Q: An arginine in a loop of the target meets a nanobody through both its backbone and its charged side chain. The target is a winged helix family transcriptional regulator from Streptomycetaceae.

Its sequence is: MPVRYPRAIALRTLCPQPPAAPRAGGGLTVDRDLRTASVDGRPLKLTYLEFELLAHLAAHPRQVHSRRQLMVQVWRQPAVGDIRTVDVHIARLRRKLGPAYRAAIATVRQVGYLYDPARVS

The starting nanobody is: QVQLVETGGGLVQPGGSLRLSCAASGFTFSSAFMGWARQVPGKGLEWVSRIFSDGFIDYQDSVKGRFTISRDNAKSTVYLQMNSLKPEDTAVYYCAKLSYSGDDIQALWGQGTQVTVSS

Predicted starting complex, target first:
């Protein structure tokens, strides 16, 4: 069963070097018409499925998606095969988002993945 | 050991109000990150609200302005005041104690309390 955090406030109270405040209008953006995503204004080079996965998660913020749900919703296939391809694509996506924005996609242990809007700007 | 006990659920008409309570024990409540999630029939699980030990609060977009989370550290209790309830708020509501590590969230859950919004 899931939950999410705005990381910025907790980090400001717990960290000797507080993280920078989220930038207004900056951060991670997703354009579904152009099929592009960028971090701090720099385009990400995403495969077709990496973009579909990111766009789906971003369209349903704070909703936890199981691997089986993502197979149906993003891969458009029954969740009867090897659903670990979801984990592989999440890992690739996080690597491409980089250390500043990878936490925008959070893992709720034993439940699934979600998009945390507090960690995208 | 951690225990979370939700109360206050029930049947209510659209536009009505309910107040959920979560009595906590087995950990230092005043330093804990707490939250409410809900299991919506047919849609799965989603976060409703979070409240950090330093006072930070956030809400799911669909409940902003209608729901209010609060905590009483002296009573080790977290609350969710739900106003202007809609049928789409029908769900089992869970209290959670939250632990964060890198990209991971570990949640320890209560048993849940049913909220049904129907005329």
């Amino acid at each position: 069963m899931p939950v999410r955090y705005p990381r910025a406030i907790a980090l400001r109270t717990l960290c000797p070097q507080p993280p920078a405040a989220p930038r207004a209008g900056g951060g991670l953006t997703v354009d579904r018409d152009l099929r592009t995503a960028s971090v701090d204004g720099r385009p990400l080079k995403l495969t077709y499925l990496e973009f579909e996965l990111l766009a789906h998660l971003a369209a349903h913020p704070r909703q936890v998606h199981s691997r089986r749900q993502l197979m149906v919703q993003v891969w458009r296939q029954p969740a009867v095969g090897d659903i670990r391809t979801v984990d592989v694509h999440i890992a690739r996506l996080r690597r491409k988002l980089g250390p500043a924005y990878r936490a925008a996609i959070a893992t709720v242990r034993q439940v699934g993945y979600l998009y945390d809007p507090a960690r995208v700007s | 050991q951690v225990q979370l006990v939700e109360t206050g659920g029930g049947l209510v008409q659209p536009g009505g109000s309910l107040r959920l309570s979560c009595a906590a024990s087995g950990f230092t409540f005043s330093s804990a990150f707490m939250g409410w999630a809900r299991q919506v029939p047919g849609k799965g699980l989603e976060w409703v609200s979070r409240i950090f030990s330093d006072g930070f609060i956030d809400y799911q977009d669909s409940v902003k302005g209608r729901f209010t989370i609060s905590r009483d550290n002296a009573k080790s209790t977290v609350y969710l005041q739900m106003n202007s309830l809609k049928p789409e708020d029908t769900a089992v509501y869970y209290c959670a104690k939250l632990s964060y590590s890198g990209d991971d969230i570990q949640a320890l859950w209560g048993q849940g309390t049913q909220v049904t919004v129907s005329s």

How do the two fit together?

A: The structures and outcomes here are all in silico predictions, drawn from a model's assessment of the interface rather than from measurement. Numbering is sequential along each chain, not by an antibody scheme.

That arginine is target Arg62, which forms a backbone hydrogen bond with binder Trp47 and a salt bridge with binder Asp61, both in the framework. The binder's CDR3 runs along a target strand around Thr107, and its CDR2 residue Arg50 pairs with target Asp116.

Q: What does a first step of Asp54His in CDR2 and Ile105Met in CDR3 do?

A: Predicted binding is reduced. Binder Ile105 lies against target Ala106 and Val108, with backbone hydrogen bonds to Thr107 and Arg109, while binder Asp54 has no steady partner. The variant cannot be placed reliably, so its new contacts are unknown.

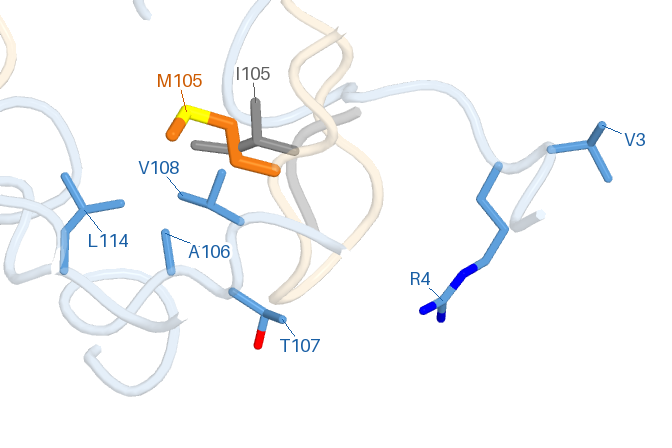
Binder Ile105Met is shown with the old side chain in gray, the new one in orange, and target residues including Ala106, Thr107 and Val108 in blue. Only one of the repeated predictions is pictured each time, with dashes for its possible hydrogen bonds; some don't hold up in repeat predictions, and the text doesn't count them.

Q: And Tyr59Glu in CDR2 with Ile105Gln?

A: This variant is predicted to bind more weakly than the start, and its position is uncertain. Binder Tyr59 only grazes target Arg62. A polar amide may be a poor replacement for isoleucine beside target Val108, though either substitution could be responsible.

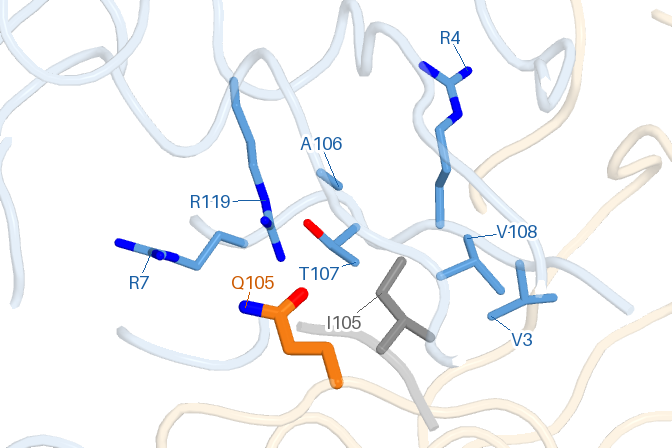
Binder Ile105Gln is laid onto the earlier pose, near target Ala106, Thr107 and Val108.

Q: What about Phe33Trp in CDR1 with Asp103Glu in CDR3?

A: Predicted binding is reduced. Binder Asp103 forms salt bridges with target Arg94 and Arg102 and a backbone hydrogen bond with Thr107, whereas binder Phe33 makes no lasting contact. Both side chains grow, but no dependable structure shows what that disturbs.

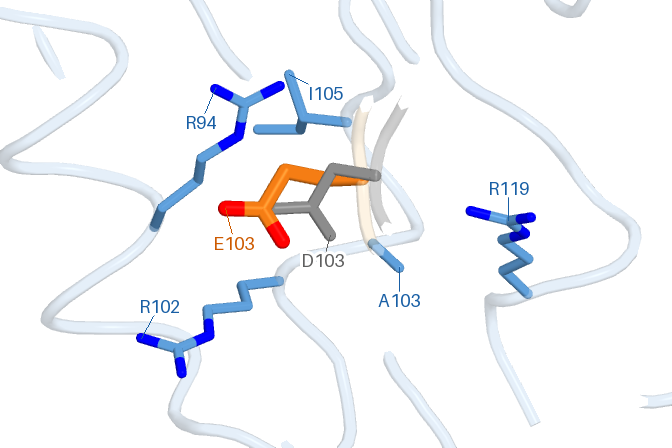
Binder Asp103Glu is shown with target Arg94, Arg102 and Ala103.

Q: How does Phe52Tyr in CDR2 fare with Ile105Asn?

A: Weaker binding is predicted, with no clear docking arrangement. Binder Phe52 has no steady target contact in the starting design. Asparagine is small and polar, so it plausibly covers target Ala106 and Val108 less well than isoleucine.

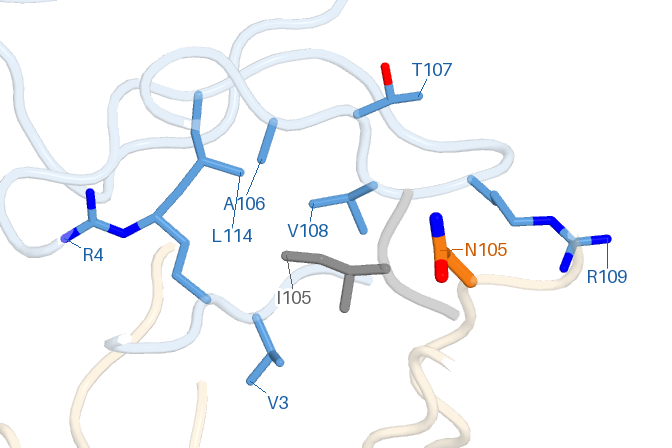
Binder Ile105Asn is overlaid on the earlier pose beside target Ala106, Val108 and Arg109.

Q: Suppose the step is Asp104Asn with Ile105Val, both in CDR3?

A: Predicted binding is reduced here too. Binder Asp104, which rests against target Arg109, loses its charge, and binder Ile105 loses a carbon. Either could matter, and the modelled complex is too uncertain to tell.

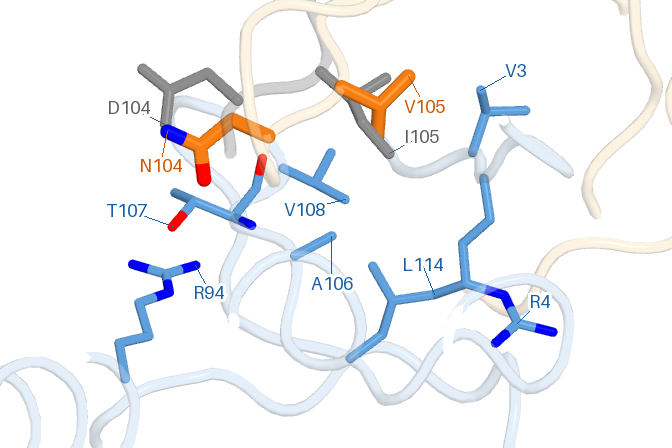
Binder Ile105Val and Asp104Asn are laid onto the earlier pose, with target Ala106, Thr107 and Val108.

Q: And Leu98Thr with Asp103Gly, in the same loop?

A: The pair is predicted to bind more weakly, so the start remains the best design so far. Binder Leu98 has no regular partner on the target. Glycine removes the acid facing target Arg94 and Arg102 and may loosen the loop, although there is no reliable structure to confirm this.

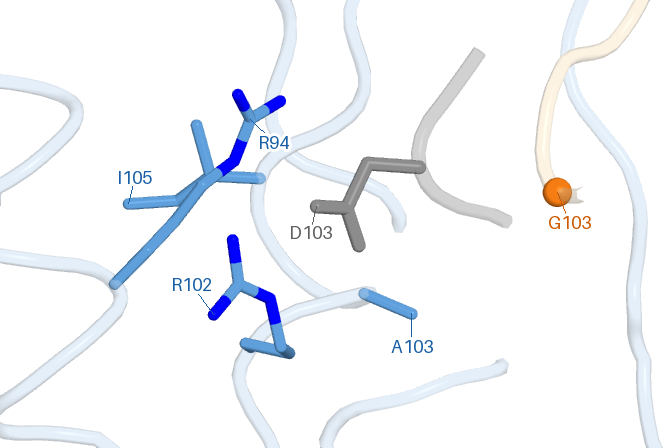
Binder Asp103Gly is superimposed on the earlier pose near target Arg94 and Arg102.

Q: What does Asp103Glu do alone?

A: Predicted binding is greatly improved, and this becomes the best design so far. The binder shifts, with Glu103 keeping the salt bridge to target Arg102 and the backbone bond to Thr107. It still touches target Arg94, without that salt bridge, and now reaches target Ala103. The extra methylene probably suits the distance to these helical residues. This also points to Phe33Trp as the liability in the earlier pair.

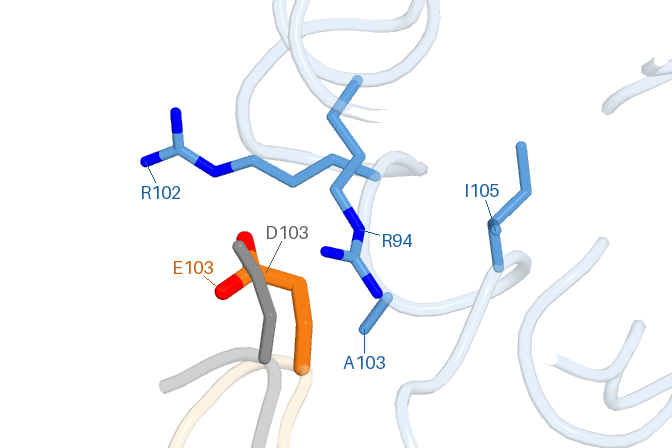
Binder Asp103Glu appears among target Arg94, Arg102, Ala103 and Ile105.

Q: From there, what comes of Phe33Val with Glu103Leu?

A: Predicted binding is reduced. Leucine keeps the same neighbours and backbone bond but cannot form the salt bridge with target Arg102, and binder position 33 still has no steady contact. As the binder shifts, its Lys43 loses a hydrogen bond to target Gln63, its Leu45 loses packing against target Val64, and its Arg50 nears the like charge of target Arg62. The missing acid is a plausible cause, but it is not isolated.

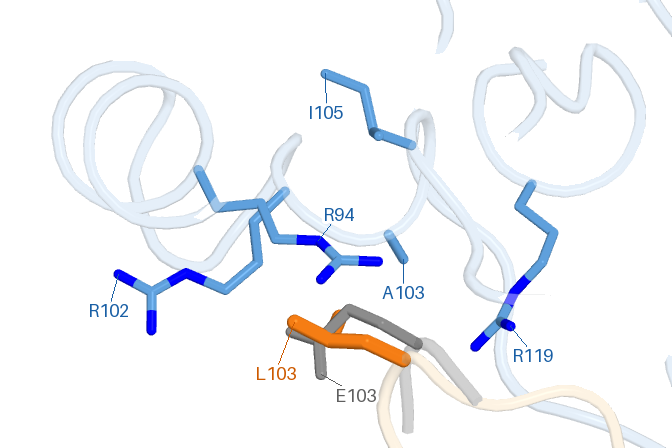
Binder Glu103Leu is shown beside target Arg94, Arg102 and Ala103.

Q: What about Ile57Leu and Asp58Tyr in CDR2?

A: Much weaker binding is predicted, with no settled placement. Binder Ile57 has no steady partner, but Asp58 forms a salt bridge with target Arg62 while lying near target Asp116. Losing that bridge and adding a bulky ring may outweigh any relief from repulsion between the acids.

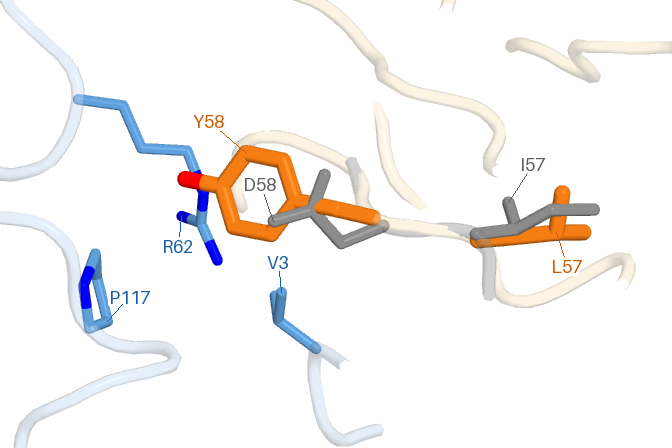
Binder Asp58Tyr and Ile57Leu are laid onto the earlier pose, with target Val3, Arg62 and Pro117.

Q: And Phe52Trp by itself?

A: Predicted binding is sharply reduced. Binder Phe52 has no steady contact to lose, and the variant cannot be positioned with confidence, so the contacts do not explain this result.

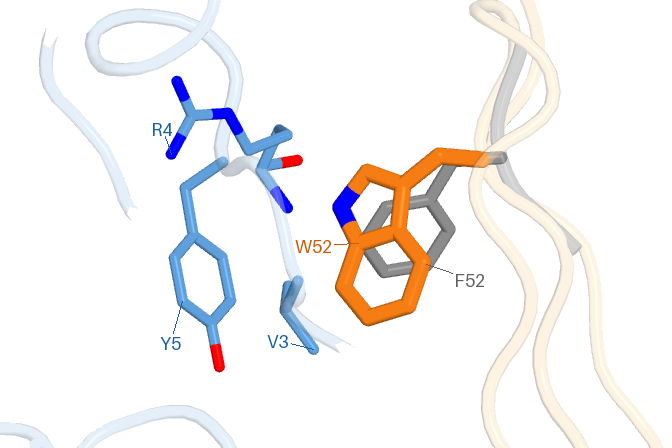
Binder Phe52Trp is overlaid on the earlier pose near target Val3, Arg4 and Tyr5.

Q: How does a step of Ser53Thr in CDR2 and Gln106Asp in CDR3 turn out?

A: It is predicted to bind more tightly, and both substitutions are carried forward. Binder Gln106 only brushes target Arg109, whereas Asp106 settles against it, plausibly helped by their opposite charges. Binder position 53 makes no steady contact either way.

The binder also shifts, bringing its Trp47 against target Val108 and its Asp58 against target Ala118. Its Arg50 approaches target Arg62, and its Lys43 loses the bond to target Gln63. Neither substitution can take the credit alone.

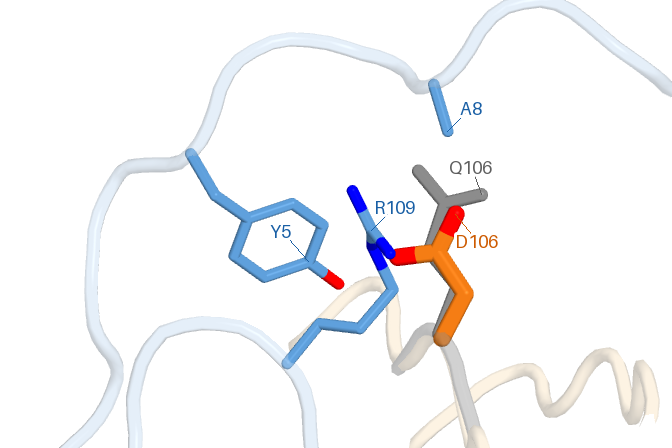
Binder Gln106Asp is shown with target Tyr5, Ala8 and Arg109, the old binder laid onto the new pose.

Q: What happens on that background with Phe33His and Phe52Trp?

A: Predicted binding is improved, giving a new best design so far. Neither phenylalanine has a steady contact, but after a shift binder Trp52 lies against target Ala21 and binder His33 lightly touches target Ala20. Since Phe52Trp alone is harmful in the earlier design, its effect seems to depend on context. The smaller His33 may make room for it, or the substitutions at 53 and 106 may position it differently.

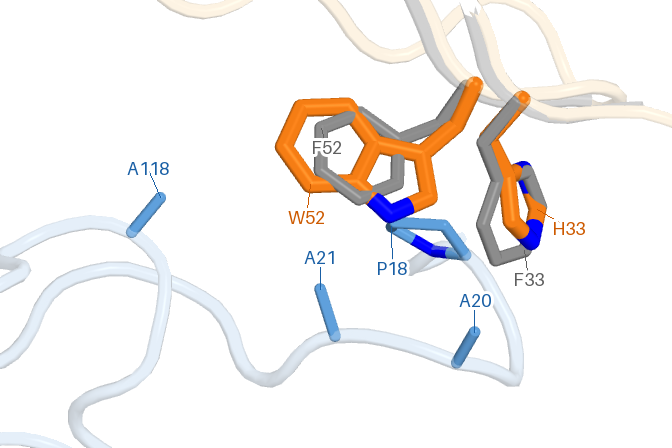
Binder Phe52Trp and Phe33His are shown with target Pro18, Ala20 and Ala21, the old binder laid onto the new pose.

Q: What about Phe56Leu in CDR2 with Tyr100Arg in CDR3?

A: This variant is predicted to bind far more weakly, and no trustworthy complex emerges. Binder Phe56 has no steady contact, but Tyr100 sits against target Ala20 and Arg119. Arginine there would replace an aromatic ring with a positive charge beside another, which is a likely but unproven cause.

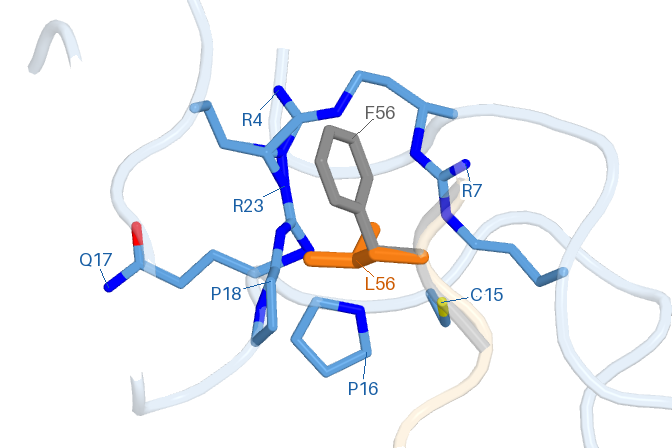
Binder Phe56Leu is laid onto the earlier pose near target Pro16, Gln17 and Pro18.

Q: And Arg50Tyr with Tyr59Asp in CDR2?

A: Predicted binding is greatly reduced, and the binder docks differently. Binder Arg50 loses its salt bridge with target Asp116, and the new tyrosine touches target Val64 instead. Binder Tyr59 has a backbone hydrogen bond with target Arg62 in the best design so far, whereas Asp59 has no steady contact. Both losses may count for more than removing a positive charge near Arg62.

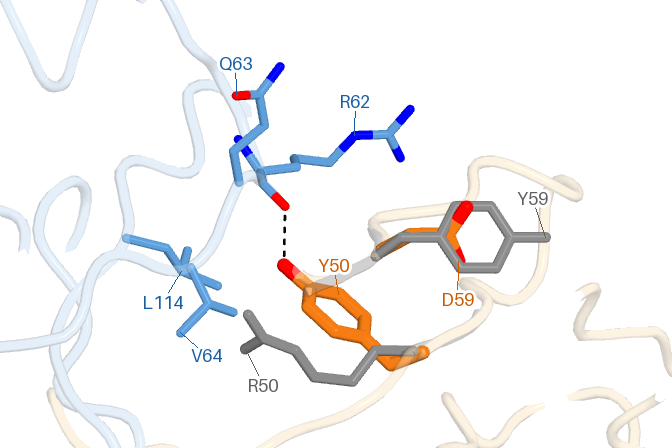
Binder Arg50Tyr and Tyr59Asp are shown with target Arg62, Gln63 and Val64, the old binder laid onto the new pose.

Q: What does His33Asn with Phe56Trp give?

A: Much weaker binding is predicted. Binder position 33 loses its light touch on target Ala20, while binder Trp56 gains contacts with target Gln17, Pro61 and Arg62. In the shifted complex, binder Asp106 forms a salt bridge with target Arg109, and binder Asp58 leaves target Asp116 and Ala118. These contacts do not clearly explain the drop, and they show that new contacts need not mean tighter predicted binding.

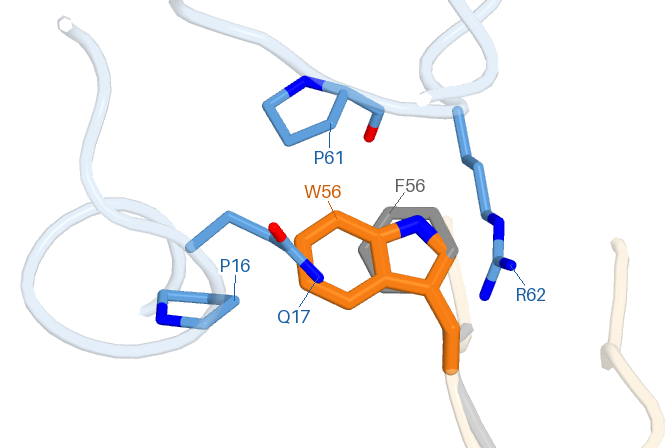
Binder Phe56Trp is shown with target Gln17, Pro61 and Arg62, the old binder laid onto the new pose.

Q: And Ile105Ala on its own?

A: Predicted binding is strongly reduced, leaving the binder's placement unresolved. Alanine could in principle keep the backbone bonds to target Thr107 and Arg109, but it offers little side chain to cover target Ala106 and Val108. That hydrophobic packing probably helps hold CDR3 along the strand.

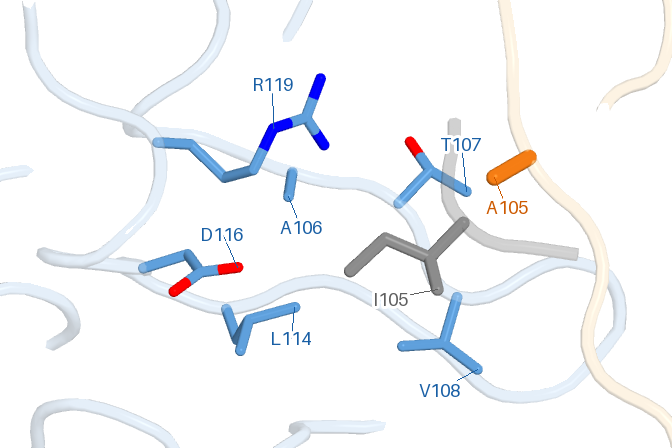
Binder Ile105Ala is overlaid on the earlier pose with target Ala106, Val108 and Leu114.

Q: Which design is best overall?

A: It carries Phe33His, Phe52Trp, Ser53Thr, Asp103Glu and Gln106Asp. It is predicted to bind far more tightly than the start, with a confidently modelled interface.

Its sequence is: QVQLVETGGGLVQPGGSLRLSCAASGFTFSSAHMGWARQVPGKGLEWVSRIWTDGFIDYQDSVKGRFTISRDNAKSTVYLQMNSLKPEDTAVYYCAKLSYSGEDIDALWGQGTQVTVSS

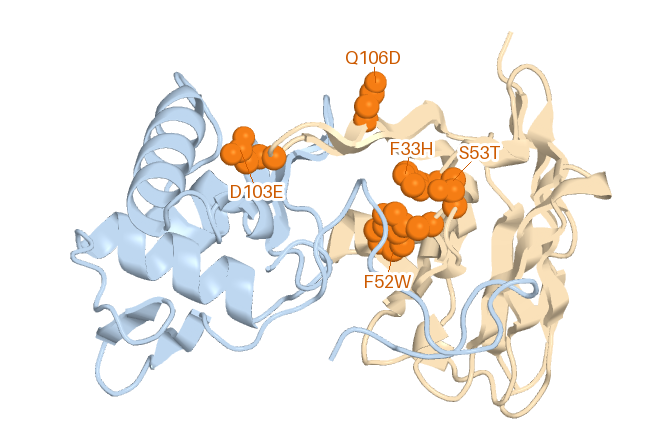
The whole final complex is shown with the target in pale blue, the binder in pale orange, and side chains that differ from the start as orange spheres.

Q: So what does this target want from a binder?

A: The predictions favor an acidic CDR3 whose backbone pairs with target Thr107 and Arg109. Glutamate at binder position 103, against target Arg94 and Arg102, gives the clearest gain, although its salt bridge is absent from the final model, so reach may matter as well as charge. Binder Asp104 and Asp106 meet target Arg109. At binder position 105 the predictions favor isoleucine: every variant replacing it fares worse, though only alanine is examined alone.

Around target Arg62 and Val64, they favor a design with backbone bonds from binder Leu45, Trp47 and Tyr59, acids at 58 and 61 for Arg62, and binder Arg50 for target Asp116. Binder Tyr100 and Trp52 supply aromatic surfaces near target Ala20 and Ala21, with Trp52 favored only alongside His33, Thr53 and Asp106.

They argue against shrinking binder Ile105 or placing tryptophan at 33. With less certainty, because the substitutions come in pairs, they also argue against polar side chains at 105, removing the acids at 58 or 103, replacing Arg50, or putting a positive charge at 100.